# Redesigning a minibinder against pyridoxamine 5'-phosphate oxidase

The target, pyridoxamine 5'-phosphate oxidase from Saccharopolyspora (possibly a single domain of it): MDVAMSAAEREAFLAEPWIGVLAVHDSRGDRAPLQTPVWYDYQPGGDVAVITGQANLKTRFIRESGRFTLCAQDPASPPRYVSVEGPVVAIDEHVDSGVREAMARRYLEPADVEKYLESTRGMAVDYIVIRMRPEHWSATDYGKLG

The starting binder, 74 residues long: SSKEEAKEAVREVFKNFYDEVKDDPQFKNLEFDFDNPEDIKKFFKLLSKDDQKLLLKILEFVFFQNFDGYDDDE

The binder's first and third helices lay against a helical stretch of the target that includes K115, Y116, E118, S119 and M123. The end of the third helix reached target I19, P37 and W39, and the acidic tail ran past target N56, L57 and K58 toward R28.

All structures and effects on binding were computed, not measured. Each mutant was made from the working design, the best so far, and compared with it.

## 1. Q65E

Q65E left predicted binding essentially unchanged. Late in the third helix, the glutamate kept the glutamine's backbone hydrogen bonds to target G53 and N56, and added a salt bridge to R100 and a hydrogen bond to Y127. Binder D73 lost its salt bridge to target R28, which may have offset the gain. The starting sequence remained the working design.

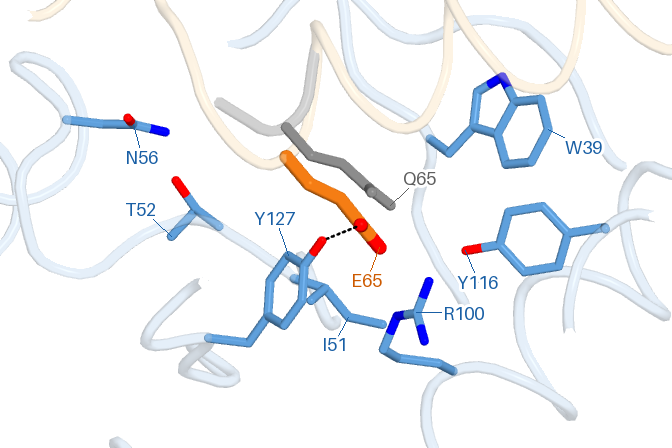
Q65E near target N56, R100 and Y127, with the old side chain gray, the new one orange and target residues blue. In every panel, a dashed line is a polar contact in that particular model; the text goes by what most predictions agree on, which may be fewer bonds.

## 2. E12H+I58W

E12H+I58W was less likely to bind, by the model, and was dropped. In the first helix, E12 had rested on target G122 and M123, while I58 in the third touched target Y116 and S119. The mutant could not be placed reliably, so crowding by the large tryptophan is only a guess.

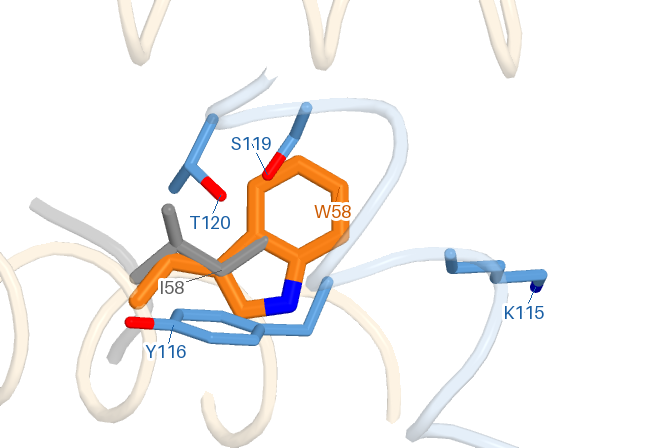
I58W with target K115, Y116, S119 and T120.

## 3. V21I+Y70E

With V21I+Y70E, predicted binding was about the same, and neither replacement was kept. Binder V21 had grazed target K115, and isoleucine made no lasting contact. In the tail, where Y70 had no regular partner, glutamate leaned on target L57 and paired with R28. Binder D73 lost that same arginine, so one acid appeared to stand in for another.

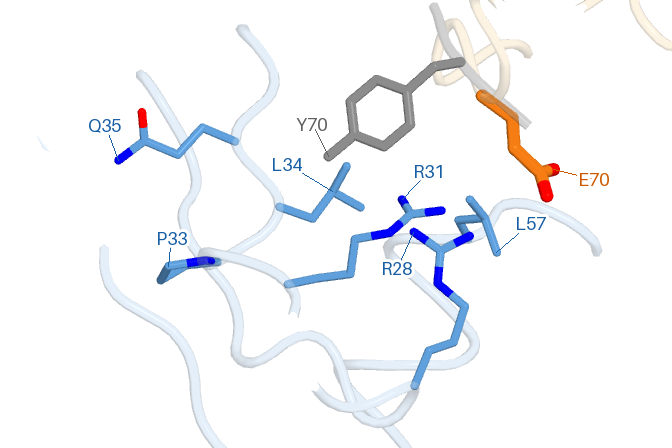
Y70E with target R28, R31, L34 and L57.

## 4. I58F+Q65E

I58F+Q65E was predicted neither to stabilize nor to destabilize the complex. Phenylalanine kept the isoleucine's contacts with target Y116 and S119 and extended to L108 and K115, while binder E65 again paired with target R100. The first helix gained hydrogen bonds around target S119 and R121, but binder V13 left target M123. The working design stayed as it was.

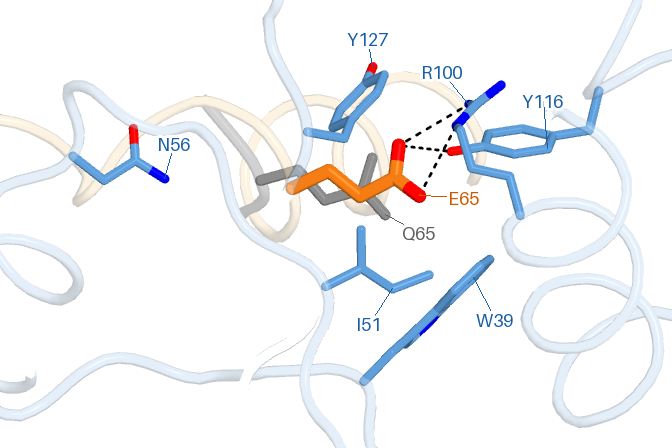
Q65E among target W39, N56, R100 and Y127.

## 5. E60Q+N66M

Predicted binding was much stronger for E60Q+N66M, which became the working design. Both positions lie in the third helix. E60 had no consistent partner, and glutamine only brushed target I19 and W39. Methionine gave up the asparagine's hydrogen bond and packing with target Y127 and just reached N56. Elsewhere, binder L54 gained target L108, and binder D73 gained target L57.

These modest changes do not explain so large an effect. Less charge and polarity beside a partly hydrophobic surface may have helped, but the two replacements were never separated.

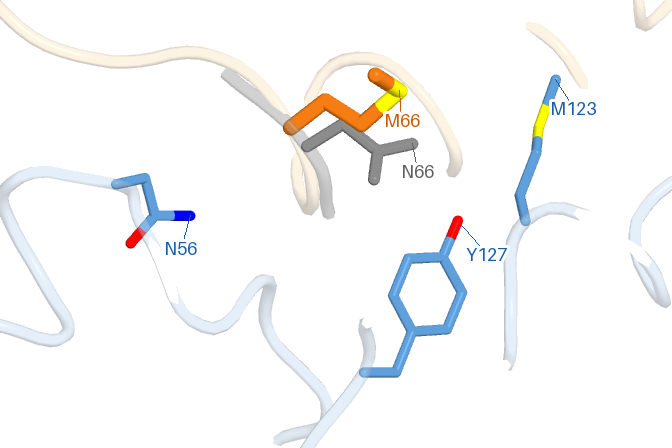
N66M with target N56, M123 and Y127.

## 6. V21I+F61G

V21I+F61G was about as likely to bind as the working design, by the model, and was not adopted. Isoleucine lost the valine's contact with target K115. Glycine removed a ring that had lain against target W39 and Y116, usually a costly change within a helix. Binder Q60 gained a hydrogen bond to target W39, perhaps compensating in part.

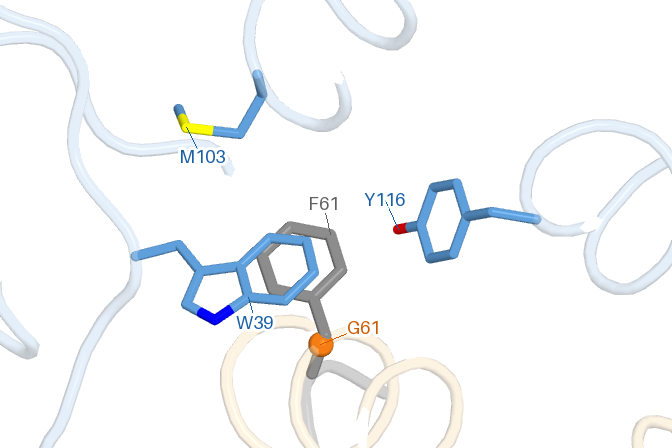
F61G with target W39, M103 and Y116.

## 7. D51A+D73S

D51A+D73S was predicted to destabilize the complex severely and was discarded. Binder D51, in the third helix, had formed a salt bridge with target K115, and D73 in the tail had formed one with target R28. Neither alanine nor serine can supply that charge. The mutant had no dependable placement, and either loss, or both, could have been responsible.

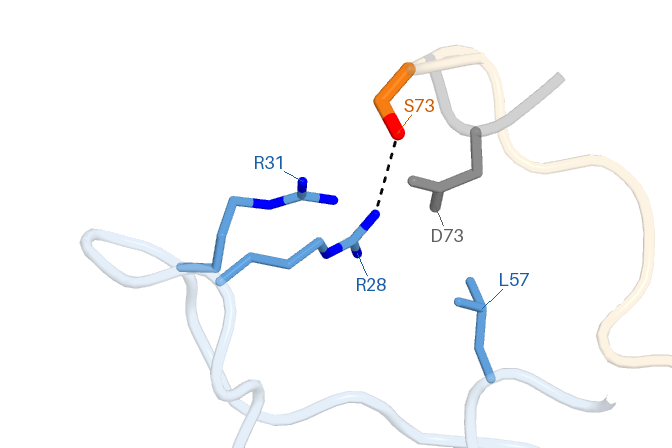
D73S with target R28, R31 and L57.

## 8. Y70Q+D72Q

Y70Q+D72Q weakened predicted binding and was set aside. In the working design's tail, Y70 lay on target L34 and D72 paired with target R31. Neither glutamine held a contact, suggesting that neutral amides were poor substitutes for hydrophobic packing and charge pairing at this edge.

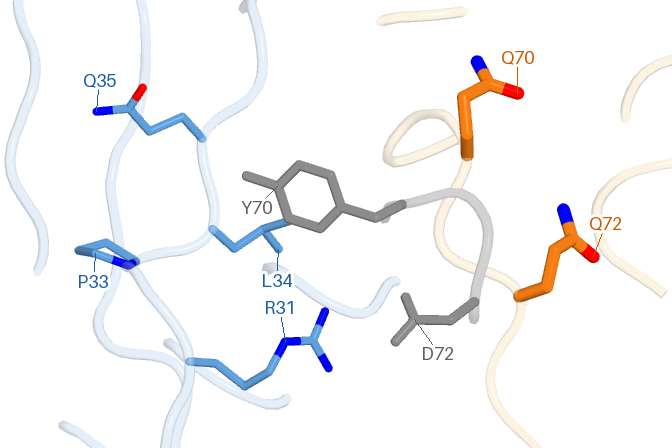
Y70Q+D72Q with target R31, P33, L34 and Q35.

## 9. E12K+I40L

The model found E12K+I40L more likely to bind, and it became the working design. Lysine rested on target M123 just as glutamate had, and binder position 40, in the second helix, stayed clear of the target. Binder Q65 even lost a hydrogen bond to target Y127. The contacts offer no explanation, though a change in overall charge or in the binder's own packing is possible.

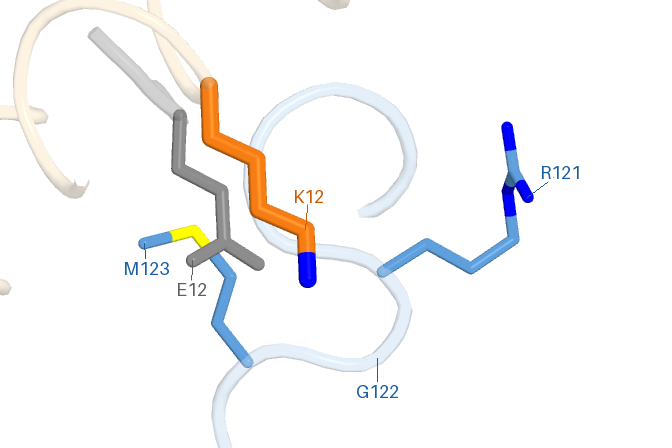
E12K with target R121, G122 and M123.

## 10. V21L+F64Y

Predicted binding was far weaker with V21L+F64Y, which was not kept. Leucine lost the valine's faint contact with target K115. Binder F64 had sat against target I19, P37, V38 and W39, and tyrosine no longer engaged W39. A hydroxyl may be unwelcome on this nonpolar patch, although the leucine could also have contributed. Binder K57 also lost its hydrogen bond to the backbone of target Y107.

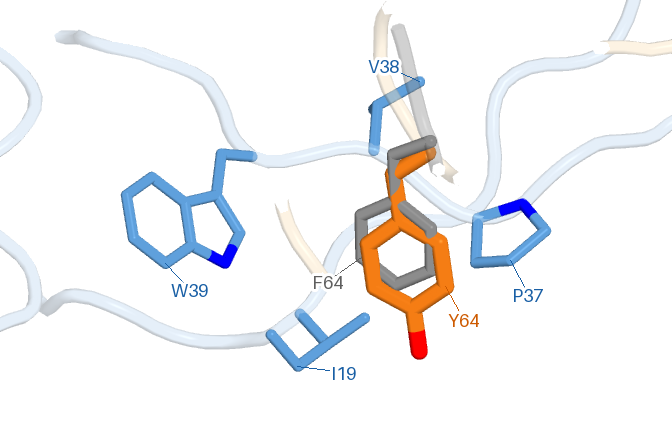
F64Y with target I19, P37, V38 and W39.

## 11. K12I+Q60K

K12I+Q60K made binding much less likely, by the model, and was dropped. Isoleucine still touched target M123, but the lysine at binder position 60 lost the glutamine's light contact with target I19 and W39. Binder V13 left target M123 and binder L54 left target L108, while binder N16 gained hydrogen bonds to the target backbone. The helices may have settled differently, but neither replacement can be singled out.

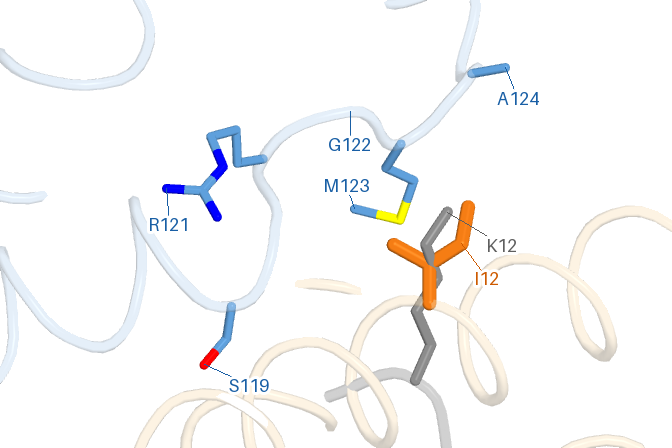
K12I with target S119, R121, G122 and M123.

## 12. V62L+F64Y

V62L+F64Y was predicted to destabilize the complex greatly, so the working design stood. Leucine preserved the valine's contact with target M123. Tyrosine kept target I19 and P37 and made a backbone hydrogen bond to K58, but lost V38 and W39. Two mutants with different partner replacements now cast suspicion on F64Y, though it was never tested alone.

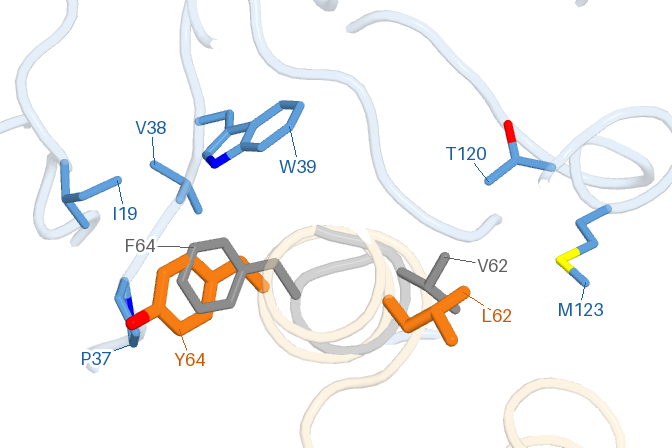
V62L+F64Y with target I19, P37, V38, W39 and M123.

## 13. F17H+L54D

For F17H+L54D, predicted binding fell sharply, and the mutant was discarded. Binder F17 and L54 had both lain against target K115, with L54 also covering L108 and D112. Histidine made no lasting contact. Aspartate paired with target K115, but sat near the like charge of D112, and binder D51 lost its own bridge to K115. The mutant seems to have traded hydrophobic packing for repulsion and a merely relocated salt bridge.

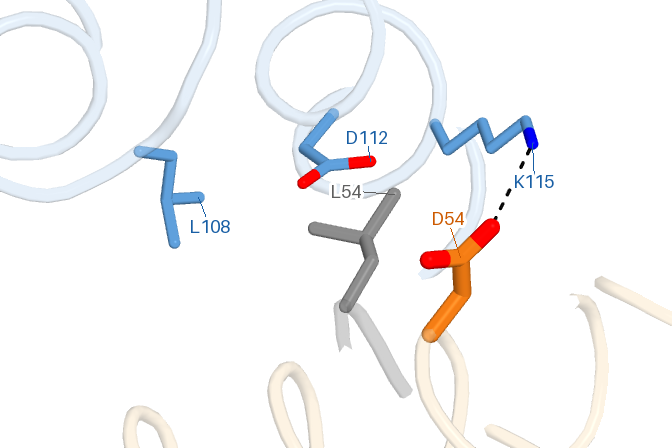
L54D with target L108, D112 and K115.

## 14. K12H+I58F

K12H+I58F was far less likely to bind, by the model, and was not retained. Histidine kept target M123, added G122 and hydrogen-bonded to the backbone of R121. Phenylalanine spread from target Y116 onto L108, K115 and S119. However, binder V13, F17 and L54 lost target M123, K115 and L108, respectively, so the new contacts may have come at their neighbors' expense. I58F had been tolerated alongside Q65E in the starting design, so the ring alone cannot be blamed.

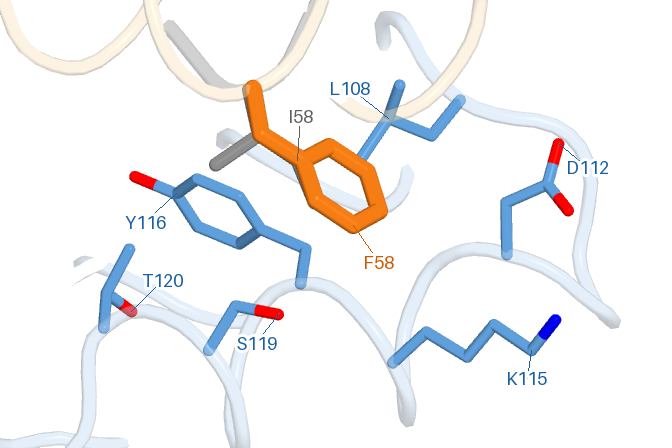
I58F with target L108, K115, Y116 and S119.

## 15. F64A+D68S

Predicted binding was much weaker for F64A+D68S, and it was dropped. Alanine gave up the ring's packing on target I19, P37, V38 and W39, leaving a backbone hydrogen bond to K58. In the tail, serine still hydrogen-bonded to the backbone of target L57 and K58, but lost the aspartate's salt bridge to K58 and its packing on N56 and L57. Either loss could plausibly have been costly.

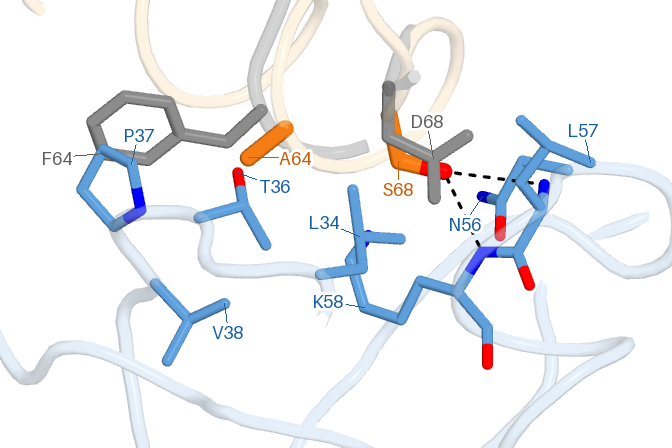
F64A+D68S with target P37, V38, N56, L57 and K58.

## 16. E20V

E20V was predicted to stabilize the complex and became the working design. In the first helix, glutamate had pressed against target E118, bringing two negative charges together. Valine kept that contact without the charge and also reached target K115 and S119. Relief of repulsion and broader packing probably account for the gain, which came even though binder K57, Y70 and D72 lost interactions elsewhere.

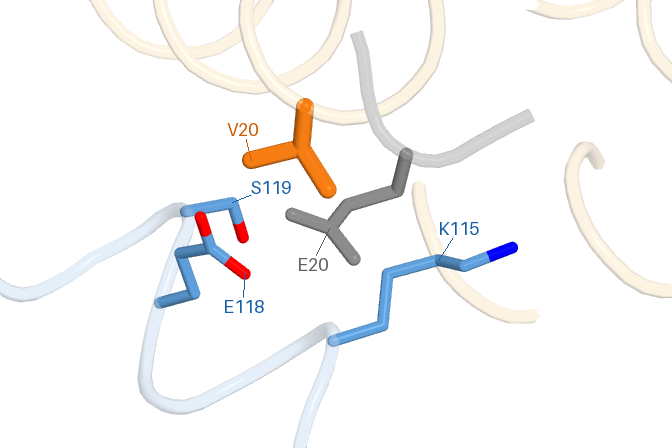
E20V with target K115, E118 and S119.

## 17. F61G+Y70E

F61G+Y70E gave weaker predicted binding and was not adopted. Binder F61 now lay against target W39, I51 and Y127, whereas glycine only grazed W39. Y70 had skimmed target R31, P33 and L34, and glutamate moved onto L57. Binder D68 and D73 lost their salt bridges to target K58 and R28, so another acid may have unsettled the tail in this background.

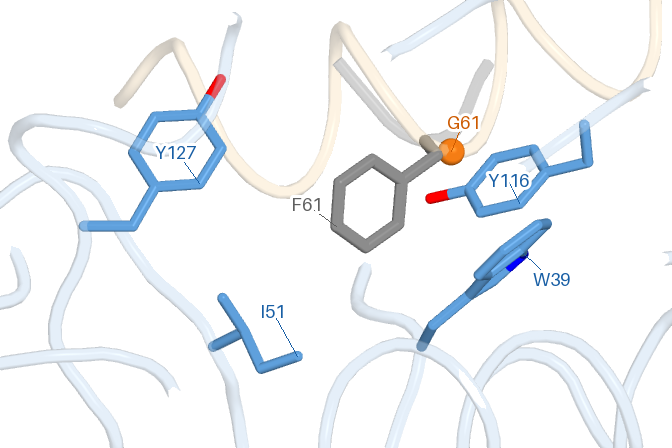
F61G with target W39, I51, Y116 and Y127.

## 18. V21I+F61G

On the updated working design, V21I+F61G again made no appreciable difference to predicted binding and was not kept. Isoleucine loosened the contact with target K115, and glycine again gave up the ring's packing, while binder K57 gained target W39 and Y107. The comparison with the previous mutant suggests that Y70E contributed to that loss, unless V21I was compensating here.

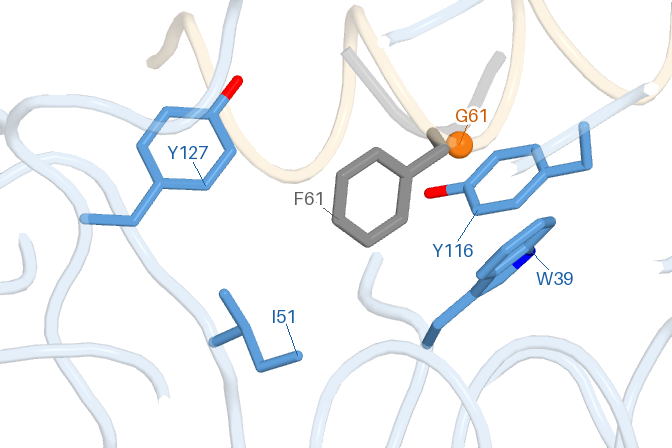
F61G beside target W39, I51, Y116 and Y127.

## The resulting design

The best design came from mutant 16 and carried E12K+E20V+I40L+E60Q+N66M. Its predicted binding was much stronger than that of the starting design, and its interface was modelled with confidence.

Its sequence: SSKEEAKEAVRKVFKNFYDVVKDDPQFKNLEFDFDNPEDLKKFFKLLSKDDQKLLLKILQFVFFQMFDGYDDDE

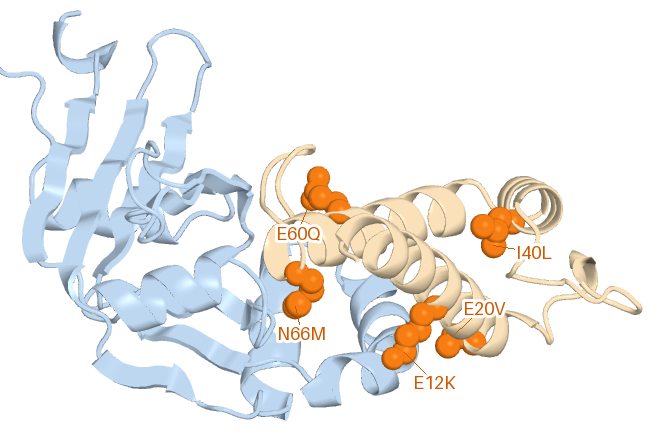
The whole final complex, with the target pale blue, the binder pale orange and side chains that differ from the start as orange spheres.

## What this target wants from a binder

Along the target surface from L108 to M123, the predictions favored hydrophobic side chains at binder positions 13, 17, 20, 54 and 58, with D51 paired to target K115. The clearest lesson was valine in place of glutamate at position 20, opposite target E118, since this was the only gain traced to a single replacement. Acids facing target E118 or D112 look best avoided, and enlarging binder I58 never brought a predicted gain.

Around target I19, P37 and W39, the predictions favored phenylalanine at binder position 64, as every mutant with tyrosine or alanine there fared much worse. Binder F61 appeared more dispensable, despite its contacts. Uncharged Q60 and M66 were favored as a pair. In the final model, Q60 hydrogen-bonded to target W39, M66 lay on target I51, T52 and Y127, and binder Q65 made hydrogen bonds nearby. Binder K12 and L40 were likewise favored only as a pair.

In the tail, the predictions favored keeping D68 against target K58 and D73 against target R28 and R31, along with Y70 and D72, although all of this evidence came from double replacements. An added acid at binder position 65 or 70 gave no predicted benefit, and the new salt bridges often came with the loss of an existing one.